# Side-chain replacements in a minibinder against a Truepera DUF2383 protein

The target was a DUF2383 domain-containing protein from Truepera.

Target sequence: MADNSEVIKALNYLIGTCIDGENGYREAADEATSQELKTRLLHLGQQRATFRGELEQEVLRLGGDPKERGSAGAALHRAWINVRDAITGKDDEAILAESQRGERAALDNYEDVLKRDLPAHLKELVARQHEAIQQSYNELQSRQRAS

Starting binder sequence: VLTKRENLILIQLGFERLWEWRHEAEREIFLSGEDDDEEEEEVEEEVEEGESALQSLFRYVQSLD

Every structure and binding effect described here was computed rather than measured.

## Round 1: G33D/V47M

Replacing binder residues with G33D/V47M reduced predicted binding. In the binder's loop, D33 formed a salt bridge with target R116, which glycine had only grazed. On helix 2, M47 kept valine's contact with target A72 and extended to L76. Elsewhere, however, binder F15 and W19 lost their packing against target W80. The local gains may have come at the expense of the overall fit, and the starting sequence remained the working design.

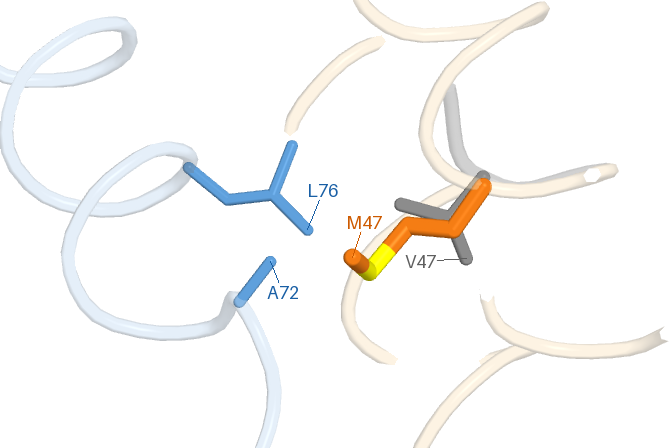
V47M beside target A72 and L76, with the old side chain in gray, the new one in orange and target residues in blue. Here and below, any dashes link polar atoms that lie close in one sampled model; the discussion ignores those that don't recur across predictions.

## Round 2: L8V/F58M

Predicted binding fell sharply with L8V/F58M. On helix 1, L8 had rested against target A86 and I87, while F58 on helix 2 had covered target N82, V83 and A86. The binder shifted, placing V8 against target W80, R84 and T88, and M58 against V83 and I87. Binder R5 also lost its hydrogen bond to the target's I87 backbone. The larger original side chains may have helped hold this end in register, so they were retained.

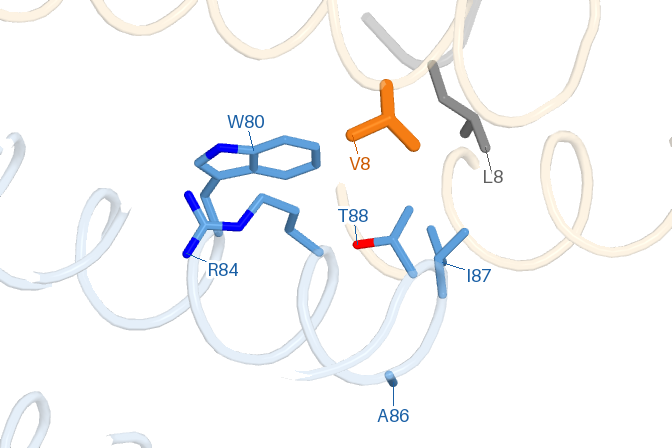
L8V with target W80, R84, A86, I87 and T88.

## Round 3: E16F/F58L

E16F/F58L greatly reduced predicted binding and was discarded. Position 16 on helix 1 moved from target W80 to R101, while L58 touched only target V83, giving up N82 and A86. This second loss involving F58 suggested that its broad ring covered the patch better than an aliphatic chain, although neither round changed it alone.

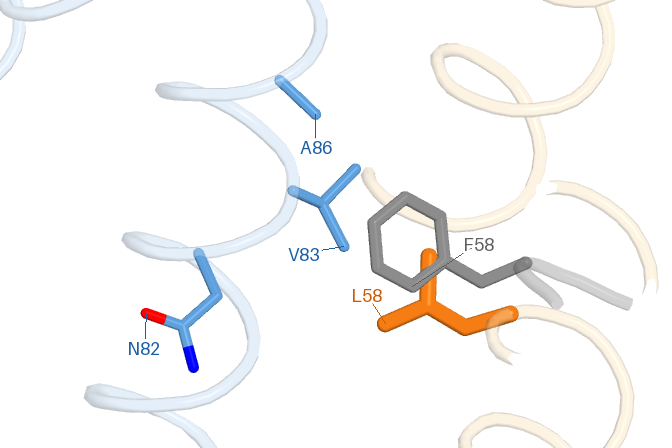
F58L with target N82, V83 and A86.

## Round 4: E44D/Q62S

The helix 2 replacements E44D/Q62S also caused a large reduction in predicted binding. E44 had been at the fringe of target A72, and D44 met S71 instead. S62 lost glutamine's faint contact with target A86. Such small contact changes did not explain the size of the effect. Aspartate and serine generally favor helices less than the residues they replaced, which may have contributed. Neither was kept.

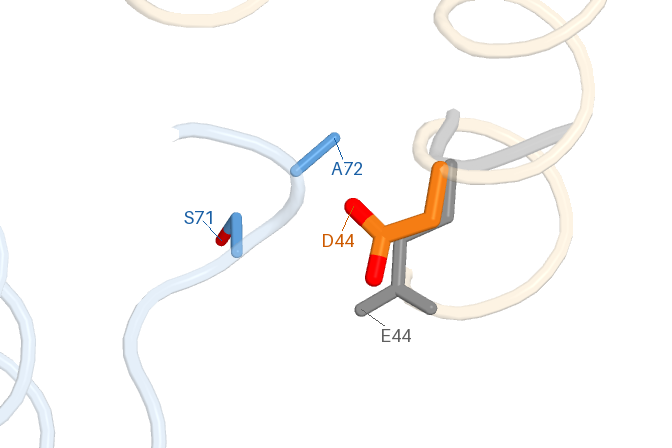
E44D with target S71 and A72.

## Round 5: E26R/R27V

With E26R/R27V, predicted binding dropped steeply and the binder could no longer be placed reliably. Both positions lay on helix 1, where E26 had skimmed target Y13, S71 and A72, and R27 had formed salt bridges with target D108 and D112. Valine could not supply that charge pairing, a plausible cause of the loss, but the new contacts were unknown. The pair was rejected.

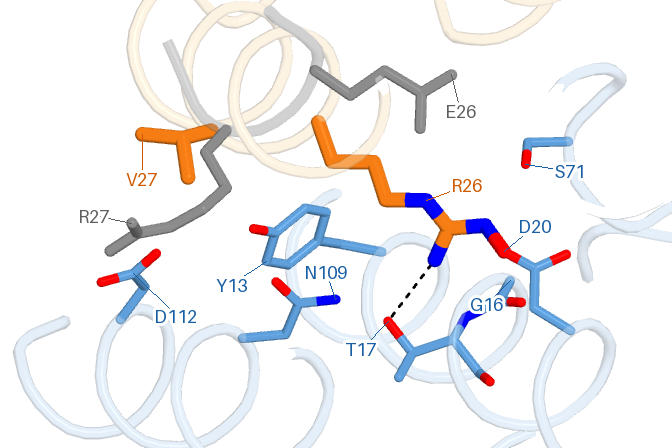
E26R/R27V with nearby target residues, including Y13, S71 and D112.

## Round 6: E26D/E51I

E26D/E51I left predicted binding essentially unchanged. D26 stayed at the margin of target Y13 and S71. On helix 2, I51 lay against target A75 and L76, whereas glutamate had met L76 and A79. A nonpolar residue seemed reasonable on this nonpolar surface, but the pair offered no net benefit, and the working design stayed the same.

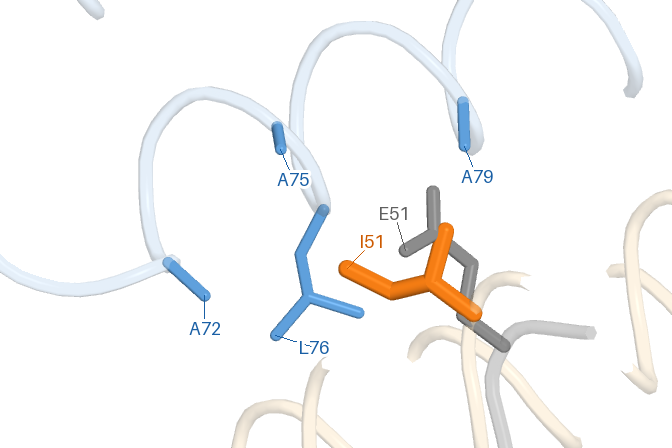
E51I with target A72, A75, L76 and A79.

## Round 7: E16K/R27Y

Predicted binding was much reduced by E16K/R27Y, and no dependable binding arrangement emerged. Tyrosine removed the positive charge that had paired with target D108 and D112. Lysine reversed the charge of a residue lying against target W80, in a region that also held the basic R84 and R101. Lost attraction and new repulsion were both possible explanations. Neither replacement was carried forward.

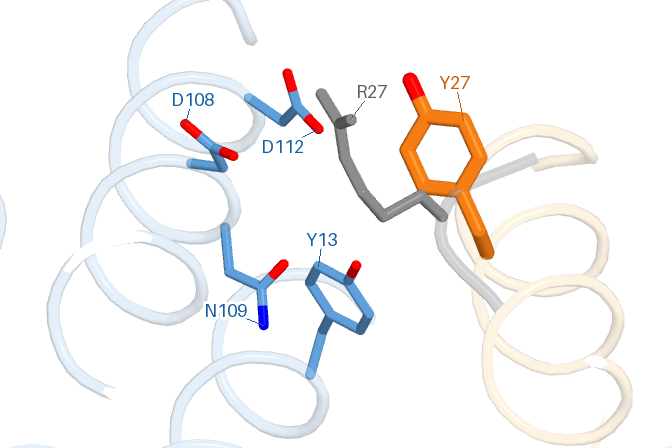
R27Y with target Y13, D108, N109 and D112.

## Round 8: F15L/W19S

F15L/W19S made little difference to predicted binding. On helix 1, F15 had contacted target L76, A79, W80 and V83; leucine retained A79 and V83. W19 had spanned target L76, W80, R101 and A105, while serine merely brushed L76. New hydrogen bonds from binder E16 to target W80 and from binder E44 to the target's A72 backbone may have compensated. The pair was not adopted, but it suggested that neither aromatic ring was indispensable.

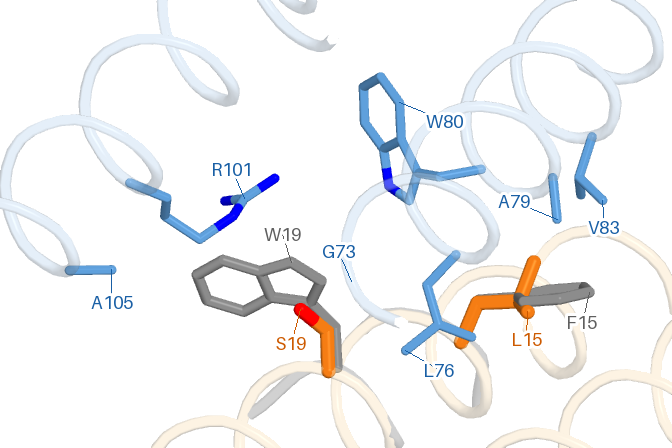
F15L/W19S with nearby target residues, including L76, A79, W80 and V83.

## Round 9: F15V/L18E

F15V/L18E reduced predicted binding. The binder shifted, and V15 reached only target W80. Farther along helix 1, E18 made no lasting contact where leucine had rested against target L76. Valine may have been too short, and a carboxylate was probably a poor partner for the target's leucine. The original residues stayed.

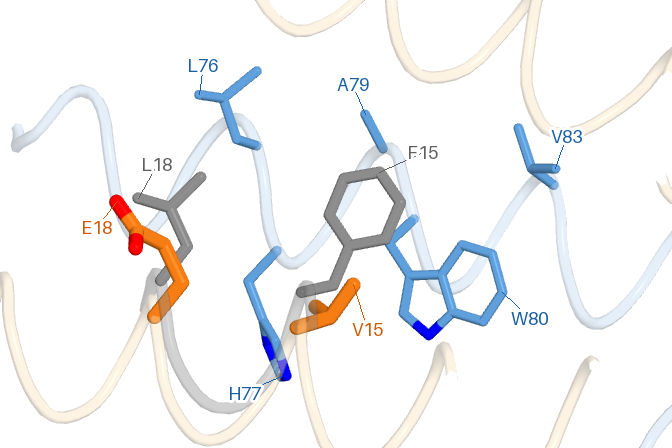
F15V/L18E with target L76, H77, A79, W80 and V83.

## Round 10: W19M/E26L

W19M/E26L improved predicted binding and became the working design. M19 retained target L76 and W80 and added H77, relinquishing tryptophan's contacts with R101 and A105. L26 remained peripheral, near target Y13 and R69. Binder E16 gained a hydrogen bond to target W80, and binder R22 formed a salt bridge with target D20, though it also approached the like-charged R69. Flexible methionine may have fitted this surface more easily than a rigid indole, but its contribution could not be separated from that of L26.

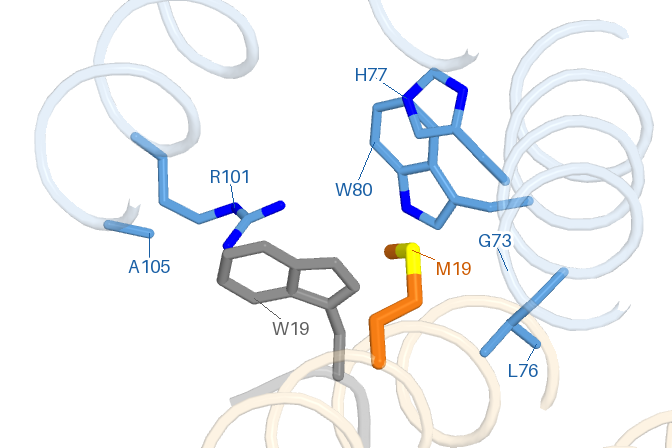
W19M with target G73, L76, H77, W80, R101 and A105.

## Round 11: Q12L/E51T

Predicted binding improved further with Q12L/E51T, which was added to the working design. On helix 1, Q12 had been contacting target R84 and I87; leucine kept these and also reached W80 and V83. T51 only lightly touched target A75, L76 and A79, where glutamate had leaned against L76. Meanwhile, binder V47 and Q55 regained contact with target A72 and A79, respectively. Better nonpolar coverage at position 12 was an attractive explanation, although threonine could also have helped helix 2 settle.

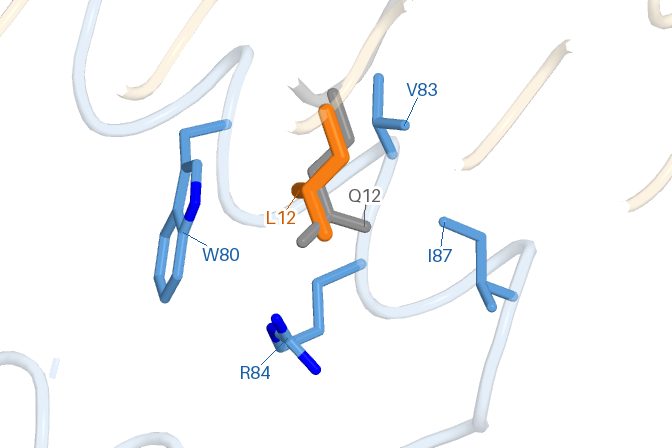
Q12L with target W80, V83, R84 and I87.

## Round 12: R27Y/D36E

Against this working design, R27Y/D36E reduced predicted binding. Y27 lay against target Y13 and D112 but could not reproduce arginine's salt bridge with D112. On helix 2, the longer E36 made firmer contact with target K9. Binder F30 lost target D112 and V113, and binder H23 lost target A105. The added packing apparently did not repay these losses, and both replacements were dropped.

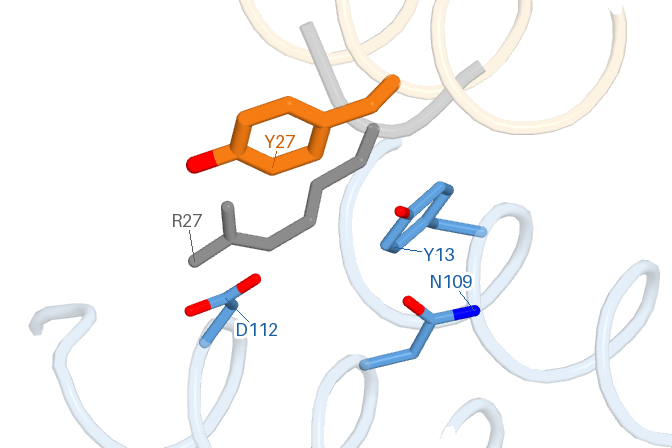
R27Y with target Y13, N109 and D112.

## Round 13: R22W/V47Y

A large reduction in predicted binding followed R22W/V47Y. On helix 1, R22 had paired with target D20 and touched G73, whereas tryptophan found no consistent partner. Y47 added target G73 to valine's contacts with A72 and L76, but binder L18 lost target L76 and binder E40 lost its salt bridge with target R69. As in round 1, extra bulk at position 47 may have disturbed its neighbors; the missing charge at 22 was equally plausible. The working design was retained.

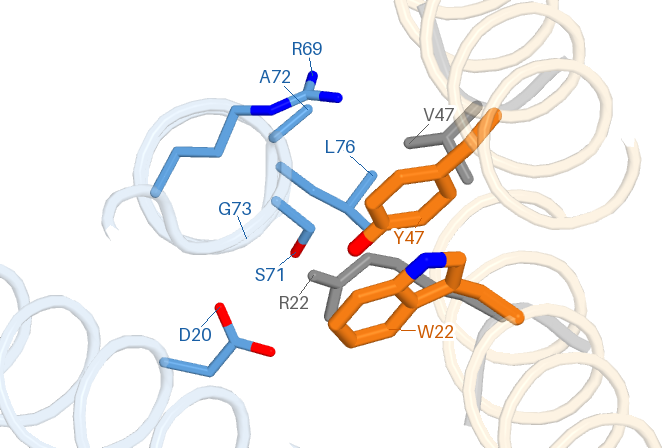
R22W/V47Y with target D20, R69, S71, A72, G73 and L76.

## Round 14: F15Y/L18Y

F15Y/L18Y reduced predicted binding substantially and was set aside. Y15 still met target L76, A79, W80 and V83, and Y18 still met L76. Binder M19 lost target H77, and the salt bridge from binder E40 to target R69 disappeared. The preserved local contacts did not explain the decline. Crowding, or the cost of burying hydroxyl groups against a nonpolar surface, may have been responsible.

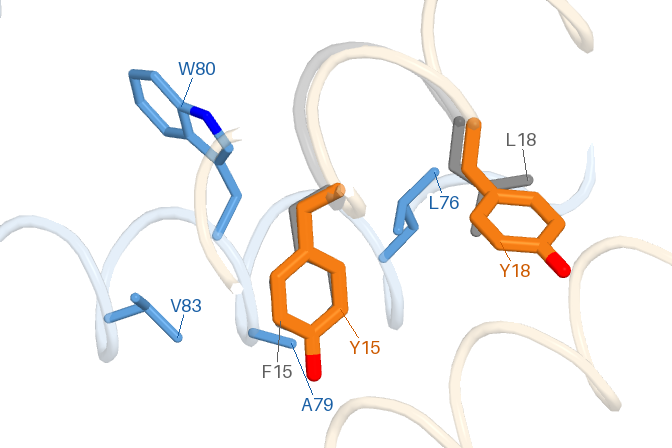
F15Y/L18Y with target L76, A79, W80 and V83.

## Round 15: R27Y/F30M

Predicted binding was reduced with R27Y/F30M. Tyrosine again traded the salt bridge with target D112 for packing against Y13 and D112. At the end of helix 1, M30 kept target A10, Y13 and R116, but lost phenylalanine's contacts with D112 and V113 and its backbone hydrogen bond to R116. The pair was not kept. Every variant lacking R27 had fared worse, suggesting a role for its charge, though each carried another replacement.

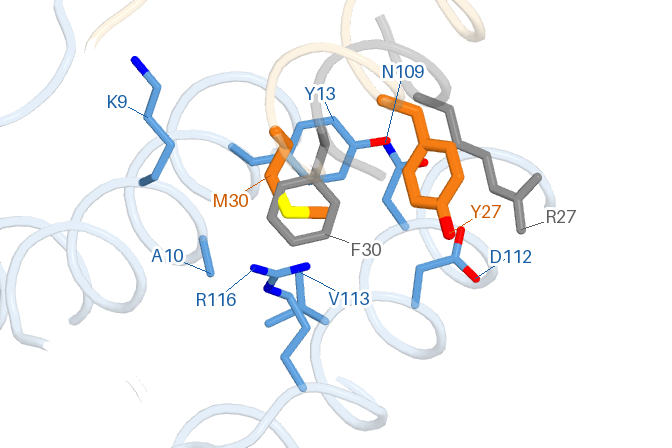
R27Y/F30M with nearby target residues, including A10, Y13, D112, V113 and R116.

## Round 16: F15L/E24R

F15L/E24R left predicted binding about where it was, and the working design stood. L15 preserved phenylalanine's contacts with target L76, A79, W80 and V83. Position 24 on helix 1 had no persistent target contact as either glutamate or arginine. Together with round 8, this suggested that leucine was an adequate substitute at position 15.

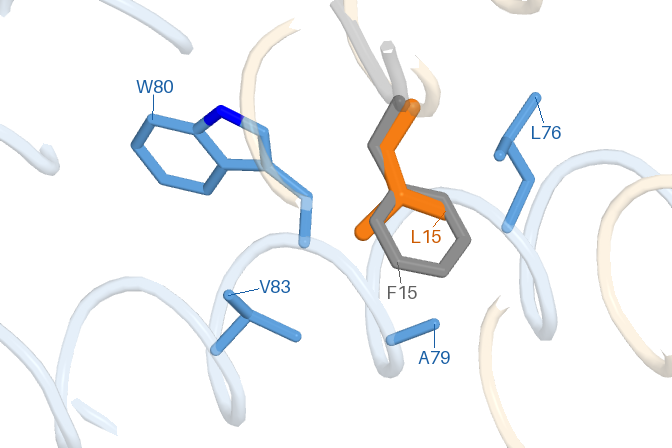
F15L with target L76, A79, W80 and V83.

## The resulting design

The best design carried Q12L/W19M/E26L/E51T, from rounds 10 and 11. Its predicted binding was greatly improved over the start, and its interface was modelled with confidence.

Final binder sequence: VLTKRENLILILLGFERLMEWRHEALREIFLSGEDDDEEEEEVEEEVEEGTSALQSLFRYVQSLD

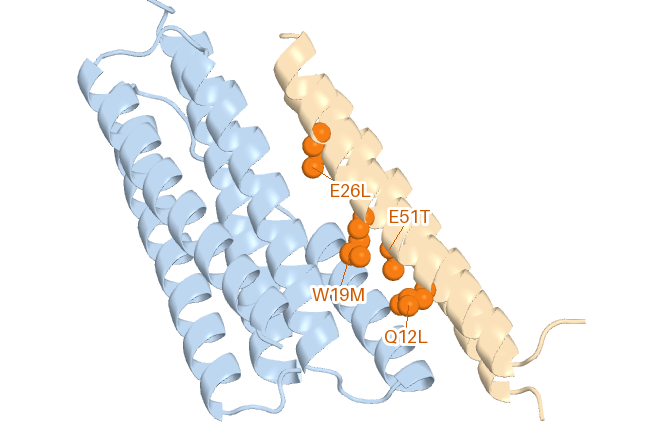
The final complex, with the target in pale blue, the binder in pale orange and side chains that differ from the start as orange spheres.

## What the predictions favored

The predictions favored nonpolar coverage of the target helix bearing L76, A79, W80, V83 and I87. Binder L8, L12, F15, L18 and M19 supplied this from helix 1, with leucine also tolerated at 15. On helix 2, the better designs kept a compact valine at 47 and an aromatic phenylalanine at 58. Binder F30 covered a separate patch around target Y13 and V113.

Around these patches, the favored design held complementary charges: binder E16 with target R84, binder R22 with target D20, binder R27 with target D112, and binder E40 with target K67 and R69. Binder positions 26 and 51 made only light contact and accepted several side chains.

The predictions argued against removing either arginine at 22 or 27, reducing the bulk of 8 or 58, enlarging 47, replacing the acid at 16, shortening 44 and 62 together, or placing charge or hydroxyl groups in the 15/18 pair. Because all replacements were tested in pairs, these single-position preferences remained inferences.